# A minibinder against a plasmid stabilization protein

The target was a plasmid stabilization protein from Bacteroidota.

Target sequence: MVSRKIVIKQTVAESIAEVSWYLESEGLPATAEKFADDVYDFIERLGDNRKRYKTCREPQRTLMGYKCISYKKKYTIVFIELDAEIIICEFIPSKMIHW

Starting binder sequence: RSEMEYELEFNFKGSPEKRAALDALAERMRELLAEDGIKISQENAAQIVSFLGQRLFPDSDGNFDPSEITEEQLERQVAIVKISRRYFPALFQV

Folding the sequences together gives this model.
């Protein structure tokens, strides 16, 4: 329906692919494919114009105006929310976010 | 995935000799991807290799030496590109 354009930074695509690649190396290729598909489906839904998101609690990212959302209680997606687009900036383990 | 766009940036500031090395790695990436039937332009491959170099040498500010990128590091980057290709088909030419 009406949604904002999603822009994926290369580092985010690489972070997602690295987790998928790890799962494949552990002998879980179907899980690896499902993981990547599910993350990208979740990211796509962030574009809904009817939703607005909170800034990150972490001070440095709050000062930069970044938004944060938890994915599966394990990862944090960091993004910039604009009127016409969402720029996905990081996909990182939540434990790597301090402060 | 039709509304998602992959953002590539090219910020390589090396000498002509380093640029030739960067382009050689990009061509090598294209050869490796072609083994699996995946086509990518030289320009897009160079952008991906440039990003790899900046990640490996973050203090370089775009002025890294591409000859310091190992074949192993390049092959890992190719594997990452193969995984990502399903989600960004417009990045890859037929």
């Amino acid at each position: 329906m009406v949604s904002r354009k999603i822009v994926i930074k290369q580092t985010v695509a690489e972070s997602i692919a690295e987790v998928s690649w790890y799962l494949e190396s552990e002998g879980l290729p179907a899980t690896a494919e499902k993981f990547a598909d599910d993350v990208y489906d979740f990211i796509e839904r962030l574009g809904d114009n009817r939703k607005r998101y909170k800034t990150c609690r972490e001070p440095q990212r709050t000062l930069m105006g970044y938004k944060c959302i938890s994915y599966k209680k394990k990862y944090t997606i960091v993004f910039i929310e604009l009127d016409a687009e969402i720029i996905i900036c990081e996909f990182i383990p939540s434990k790597m976010i301090h402060w | 995935r039709s509304e998602m766009e992959y953002e590539l940036e090219f910020n390589f500031k090396g000498s002509p000799e380093k640029r030739a090395a960067l382009d050689a790695l990009a061509e090598r990436m294209r050869e490796l991807l072609a083994e699996d039937g995946i086509k990518i332009s030289q320009e897009n491959a160079a952008q991906i290799v440039s990003f790899l170099g900046q990640r490996l040498f973050p203090d370089s500010d775009g002025n890294f030496d591409p000859s310091e990128i190992t074949e192993e590091q390049l092959e890992r980057q190719v594997a990452i590109v193969k995984i990502s290709r399903r989600y960004f088909p417009a990045l890859f030419q037929v």

All structures and changes in binding were computed, not measured.

## 1. Phe51→Tyr and Arg55→Leu

In the starting binder, the first reference, Phe51 lay against target Gln10, Thr11 and Glu14, while Arg55 formed salt bridges with target Glu14 and Glu18. Per the model, binding after Phe51→Tyr and Arg55→Leu moved sharply downward. No reliable pose emerged. Removing a positive charge beside two carboxylates was a plausible cause, though either mutation could have been responsible.

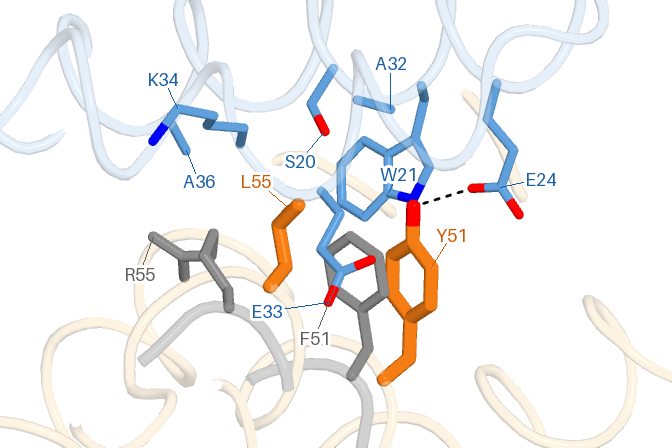
Phe51→Tyr and Arg55→Leu, with the old binder overlaid on the new pose, showing old side chains in gray, new ones in orange and target residues, including Trp21, Glu24 and Glu33, in blue. Dashes in these pictures mark polar contacts in a single prediction; the description keeps to bonds found in a majority of the models.

## 2. Arg55→Ala and Arg86→Leu

Arg55→Ala and Arg86→Leu removed two binder charges, the first paired with target Glu14 and Glu18, the second with Glu33 and Asp37. Recognition was predicted to deteriorate greatly. Again the binder could not be placed with confidence, perhaps because it complemented this acidic surface less well.

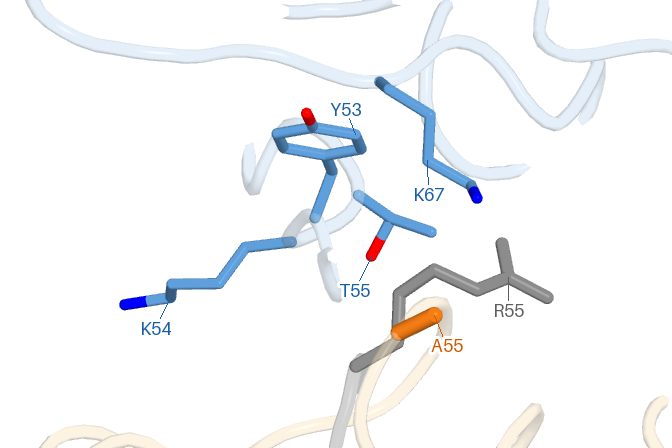
Arg55→Ala, with the old binder overlaid on the new pose, and target Tyr53, Lys54, Thr55 and Lys67.

## 3. Ile48→Phe

Ile48, in the binder's second helix, only grazed target Gln10. Modelled binding after Ile48→Phe was far better than that of the start, and this variant became the reference. The ring merely brushed target Gln10 and Glu14, while target Glu18 switched its salt bridge from binder Arg55 to Arg76. These contacts did not explain so large a gain.

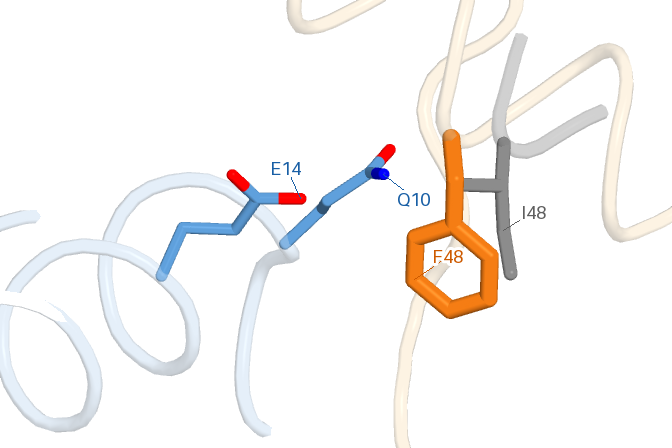
Ile48→Phe with target Gln10 and Glu14.

## 4. Glu7→Tyr and Tyr87→Met

Binder Glu7 touched target Val7 and Lys9 and paired its backbone with Ile8 and Gln10. Binder Tyr87 rested on target Ala36, Asp37 and Tyr40, hydrogen bonding to Asp37. After Glu7→Tyr and Tyr87→Met, computed binding fell far below the reference. The pose was too uncertain to show which mutation did the harm.

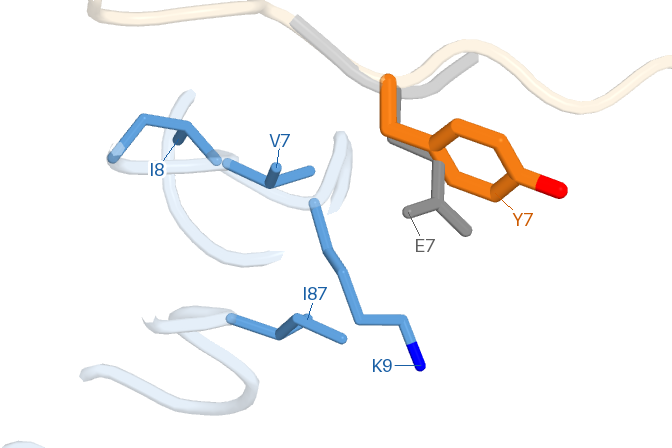
Glu7→Tyr with target Val7, Ile8, Lys9 and Ile87.

## 5. Tyr87→Asn

Tyr87→Asn alone removed that ring, on the binder's third helix, from target Ala36, Asp37 and Tyr40. Recognition was expected to deteriorate severely. Asparagine still bonded to Asp37 and touched Tyr40, but lost Ala36 and the bond to the Asp37 backbone. A small polar group probably could not replace the ring's nonpolar surface.

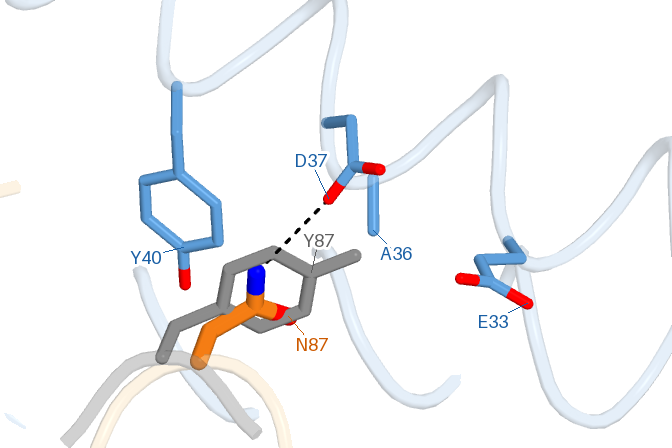
Tyr87→Asn with target Glu33, Ala36, Asp37 and Tyr40.

## 6. Arg76→Glu

Binder Arg76 paired with target Glu18 and leaned on Trp21. Predicted binding after Arg76→Glu was on par with the reference, which was retained. The salt bridge vanished, but binder Ala79 now met target Trp21 and binder Ile80 met Glu18. Tolerance of a charge reversal suggested that this bridge contributed little.

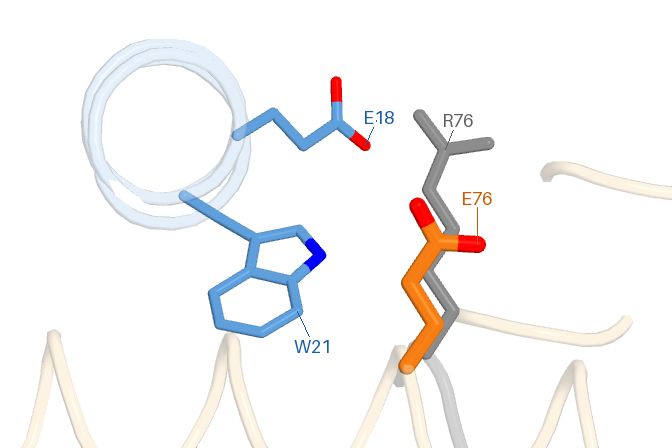
Arg76→Glu with target Glu18 and Trp21.

## 7. Glu9→His

Glu9, in a binder loop, touched target Lys9 and Gln10 and hydrogen bonded to the backbone of Gln10 and Thr11. Per the model, Glu9→His moved binding downward from the reference. Histidine scarcely reached Gln10. A carboxylate readily accepts hydrogen bonds from backbone amides, and their loss was the likely cost here.

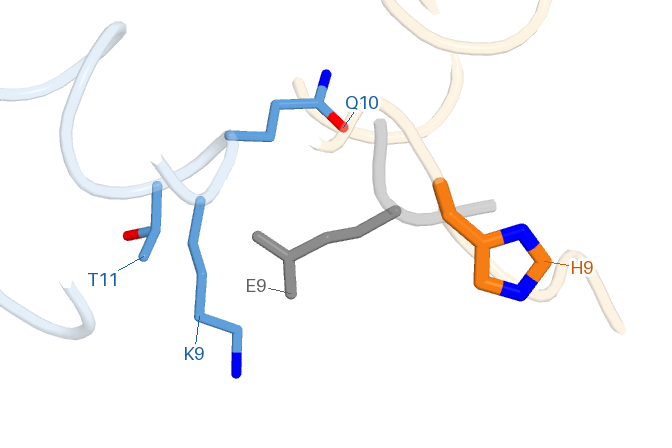
Glu9→His with target Lys9, Gln10 and Thr11.

## 8. Phe48→Ile and Ile83→Ala

Binder Phe48 skimmed target Gln10 and Glu14, and Ile83 sat against target Ala17, Ser20 and Trp21. With Phe48→Ile and Ile83→Ala, recognition was predicted to deteriorate greatly. Ile48 only grazed Gln10, and Ala83 hardly reached Ala17 and Trp21. Lost packing may have mattered, but reversing step 3 could itself have accounted for the fall.

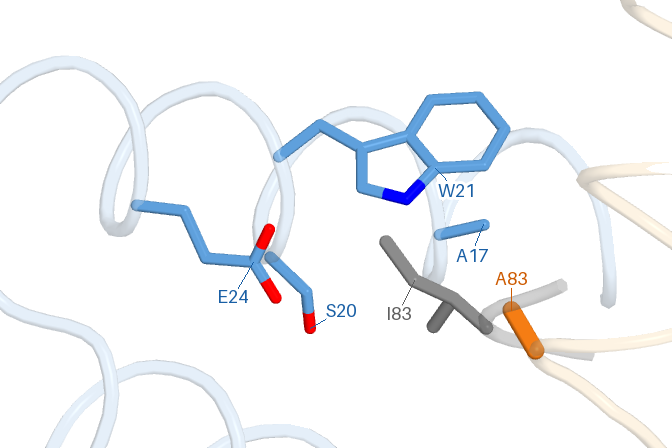
Ile83→Ala with target Ala17, Ser20, Trp21 and Glu24.

## 9. Glu9→Leu

Glu9→Leu replaced the binder carboxylate that held the backbone of target Gln10 and Thr11. Computed binding was worse than that of the reference. Leucine, whose side chain cannot form hydrogen bonds, made no lasting target contact, supporting the interpretation of step 7.

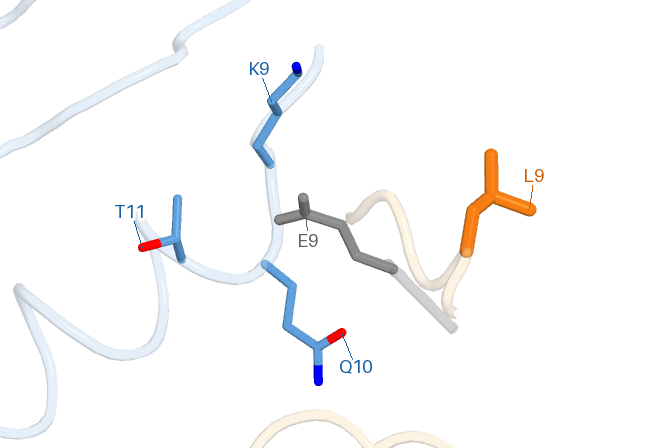
Glu9→Leu with target Lys9, Gln10 and Thr11.

## 10. Ala79→Val and Ile83→His

Binder Ala79 just reached target Trp21, which binder Ile83 covered along with Ala17 and Ser20. After Ala79→Val and Ile83→His, modelled binding dropped below the reference. Val79 settled on Trp21, while His83 left it, touching target Ile16 and Ala17 and hydrogen bonding to Ser20. Histidine may have fitted poorly, but its effect was not isolated.

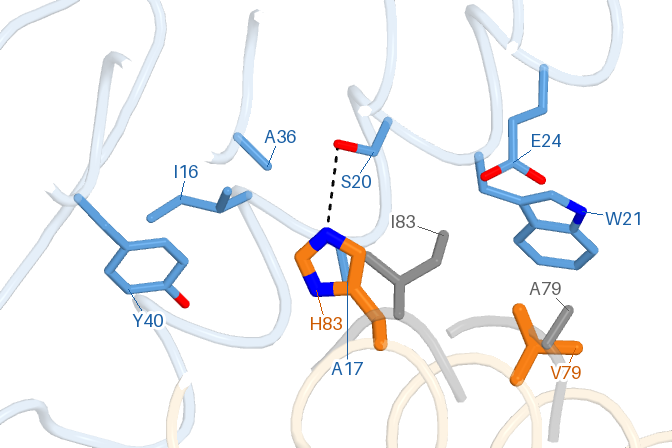
Ile83→His and Ala79→Val with target residues including Ile16, Ala17, Ser20 and Trp21.

## 11. Tyr6→Ile and Phe51→Ser

Binder Tyr6 lay on target Gln10 and Ala13, and Phe51 on target Gln10, Thr11 and Glu14. With Tyr6→Ile and Phe51→Ser, recognition was expected to improve, and both entered the reference. Ile6 kept the same partners, Ser51 hydrogen bonded to Glu14, and binder Gln47 and Phe48 engaged Gln10. Removing two rings possibly eased crowding around that glutamine.

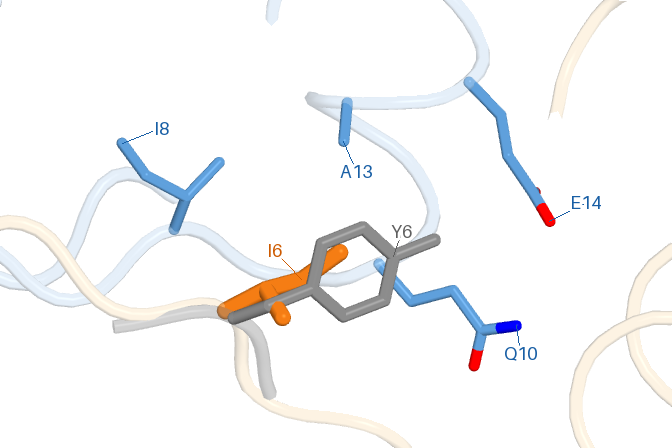
Tyr6→Ile with target Ile8, Gln10, Ala13 and Glu14.

## 12. Ile6→Leu and Glu7→Leu

On the binder's strand, Ile6 touched target Gln10 and Ala13, and Glu7 shared backbone hydrogen bonds with target Ile8 and Gln10. Predicted binding after Ile6→Leu and Glu7→Leu was level with the reference, and neither was kept. Leu6 shifted to Ile8, while Leu7 preserved the bonds and touched target Lys9. Pairing through the backbone probably explained the tolerance.

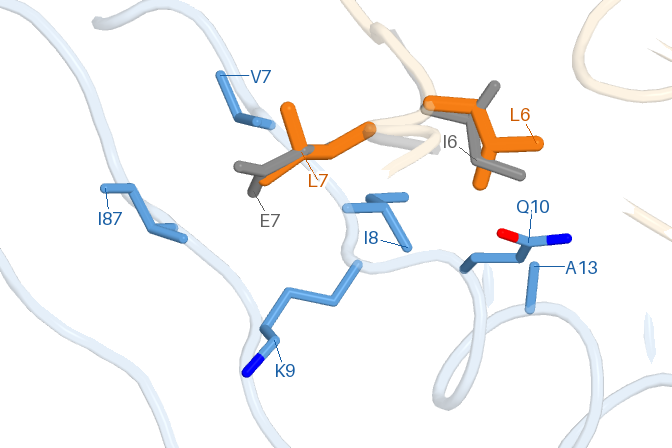
Glu7→Leu and Ile6→Leu with target residues including Ile8, Lys9, Gln10 and Ala13.

## 13. Ile6→Trp

Ile6→Trp enlarged the binder side chain facing target Gln10 and Ala13. Per the model, binding moved downward relative to the reference. Tryptophan kept both partners and added target Glu14, but binder Phe48 lost its hold on Gln10. The bulky indole may have disturbed its neighbours.

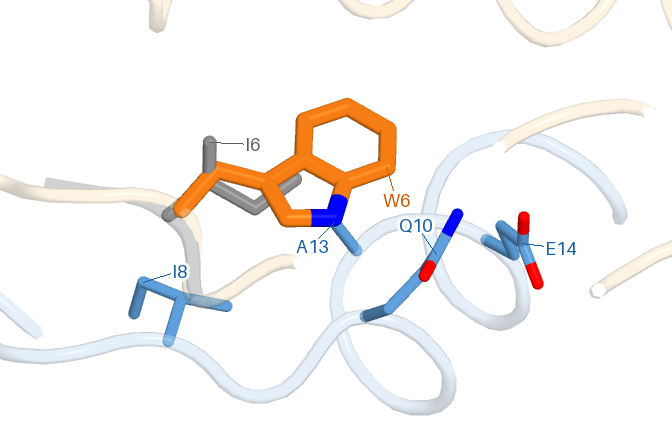
Ile6→Trp with target Ile8, Gln10, Ala13 and Glu14.

## 14. Glu3→Asn and Ser84→Ile

Binder Glu3 paired its backbone with target Ile6, and Ser84 scarcely met target Ala13 and Ala17. With Glu3→Asn and Ser84→Ile, recognition was predicted to improve, and both joined the reference. Asn3 kept the pairing, touched target Lys5 and hydrogen bonded to the backbone of Ser3 and Arg4. Ile84 nestled against target Ala13 and Glu14. Either the extra bonds or the fuller packing could have helped.

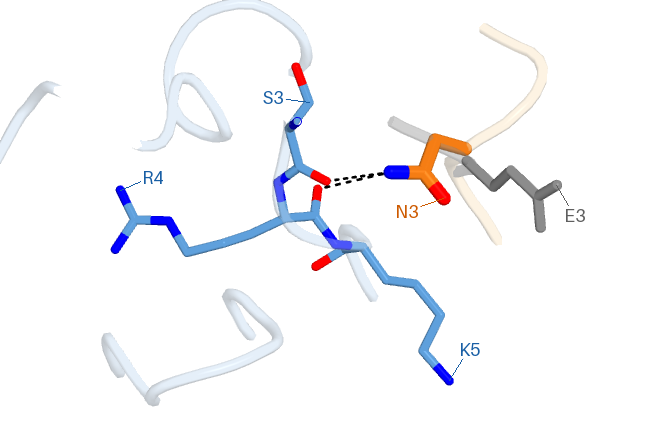
Glu3→Asn with target Ser3, Arg4 and Lys5.

## 15. Glu9→Arg

In this reference, binder Glu9 used only its own backbone to bond with target Gln10. Modelled binding after Glu9→Arg was on par with the reference, so glutamate stayed. Arginine only brushed Gln10. Unlike in steps 7 and 9, the carboxylate had no bonds to lose, which probably made it replaceable.

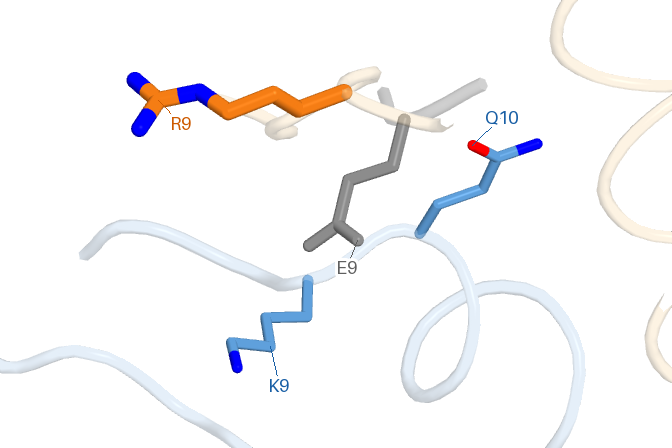
Glu9→Arg with target Lys9 and Gln10.

## 16. Phe48→Pro and Tyr87→Ile

Binder Phe48 rested on target Gln10, and Tyr87 on target Ala36, Asp37 and Tyr40. After Phe48→Pro and Tyr87→Ile, computed binding moved neither up nor down, and the reference stood. Proline only grazed Gln10. Ile87 gave up the bonds to Asp37 but still covered Ala36 and Tyr40, hinting that nonpolar packing mattered more there, although the two mutations might have offset each other.

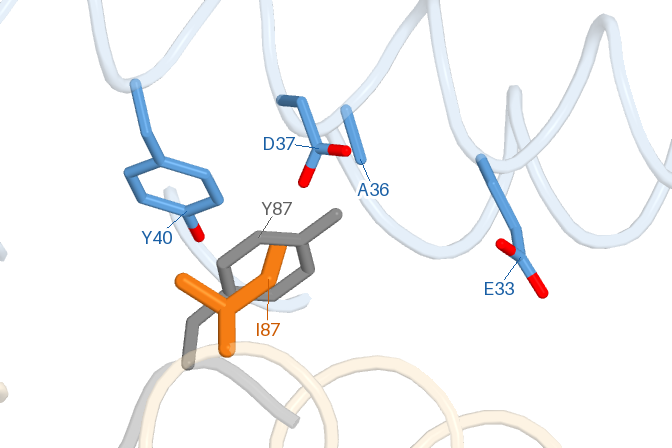
Tyr87→Ile with target Glu33, Ala36, Asp37 and Tyr40.

## 17. Met4→Val and Ile84→Arg

Binder Met4 reached among target Ile6, Ile8, Tyr40, Ile43 and Glu44, while Ile84 covered target Ala13 and Glu14. With Met4→Val and Ile84→Arg, recognition was expected to deteriorate steeply. Valine lost Tyr40 and Ile43, whereas arginine gained a salt bridge with Glu14 and a hydrogen bond to target Gln10. An underfilled hydrophobic patch, a partly buried charge, or both may have outweighed those bonds.

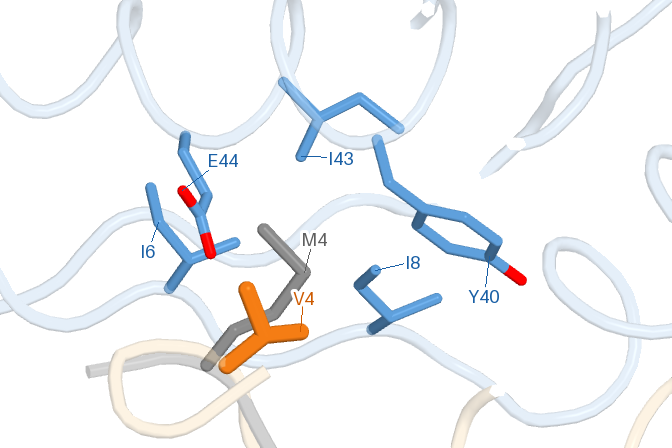
Met4→Val with target Ile6, Ile8, Tyr40, Ile43 and Glu44.

## 18. Gln47→His and Ile83→Arg

Binder Gln47 bonded through its backbone to target Gln10, and Ile83 lay on target Ala17, Ser20 and Trp21. Predicted binding after Gln47→His and Ile83→Arg roughly matched the reference, and neither was adopted. His47 preserved the bond. Arg83 kept isoleucine's partners and added a salt bridge with target Glu24, its aliphatic stem apparently supplying the packing.

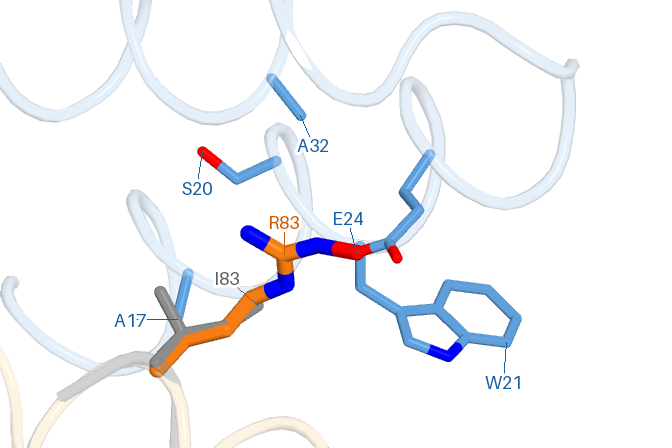
Ile83→Arg with target residues including Ala17, Ser20, Trp21 and Glu24.

## The preferred design and the target's requirements

The best variant was that of step 14, carrying Glu3→Asn, Tyr6→Ile, Ile48→Phe, Phe51→Ser and Ser84→Ile. It was predicted to bind far better than the start, through a confidently modelled interface.

Final binder sequence: RSNMEIELEFNFKGSPEKRAALDALAERMRELLAEDGIKISQENAAQFVSSLGQRLFPDSDGNFDPSEITEEQLERQVAIVKIIRRYFPALFQV

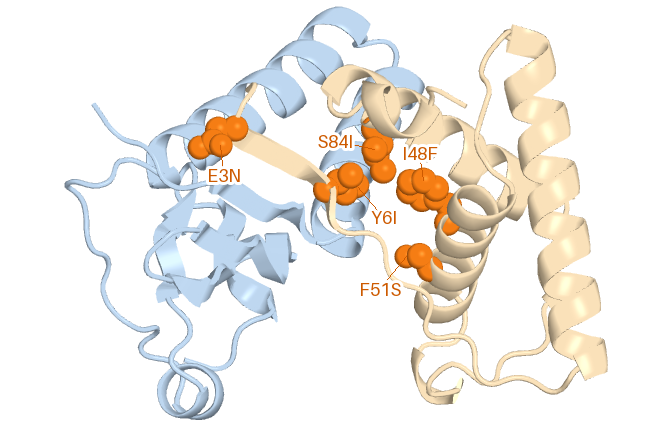
The final complex, with the target pale blue, the binder pale orange and side chains differing from the start as orange spheres.

The predictions favored a binder strand paired with the target backbone at Ile6, Ile8 and Gln10. Its best form had asparagine at binder position 3, a long nonpolar methionine at 4 reaching target Tyr40 and Ile43, and a medium aliphatic side chain at 6. Glutamate was preferred at 9 wherever it held the target backbone.

On the binder's third helix, they favored nonpolar surface at 83 against target Ala17 and Trp21, at 84 against Ala13, and at 87 against Ala36 and Tyr40. On the second, Phe48 gave the only isolated gain, although the contacts did not explain it and proline was later tolerated in a paired change. Binder Ser51 and Arg55 offered polar partners to target Glu14.

The predictions argued against tryptophan at binder position 6 and asparagine at 87. Less certainly, because the mutations came in pairs, they also disfavored removing Arg55, shortening Met4 or Ile83, and placing arginine at 84.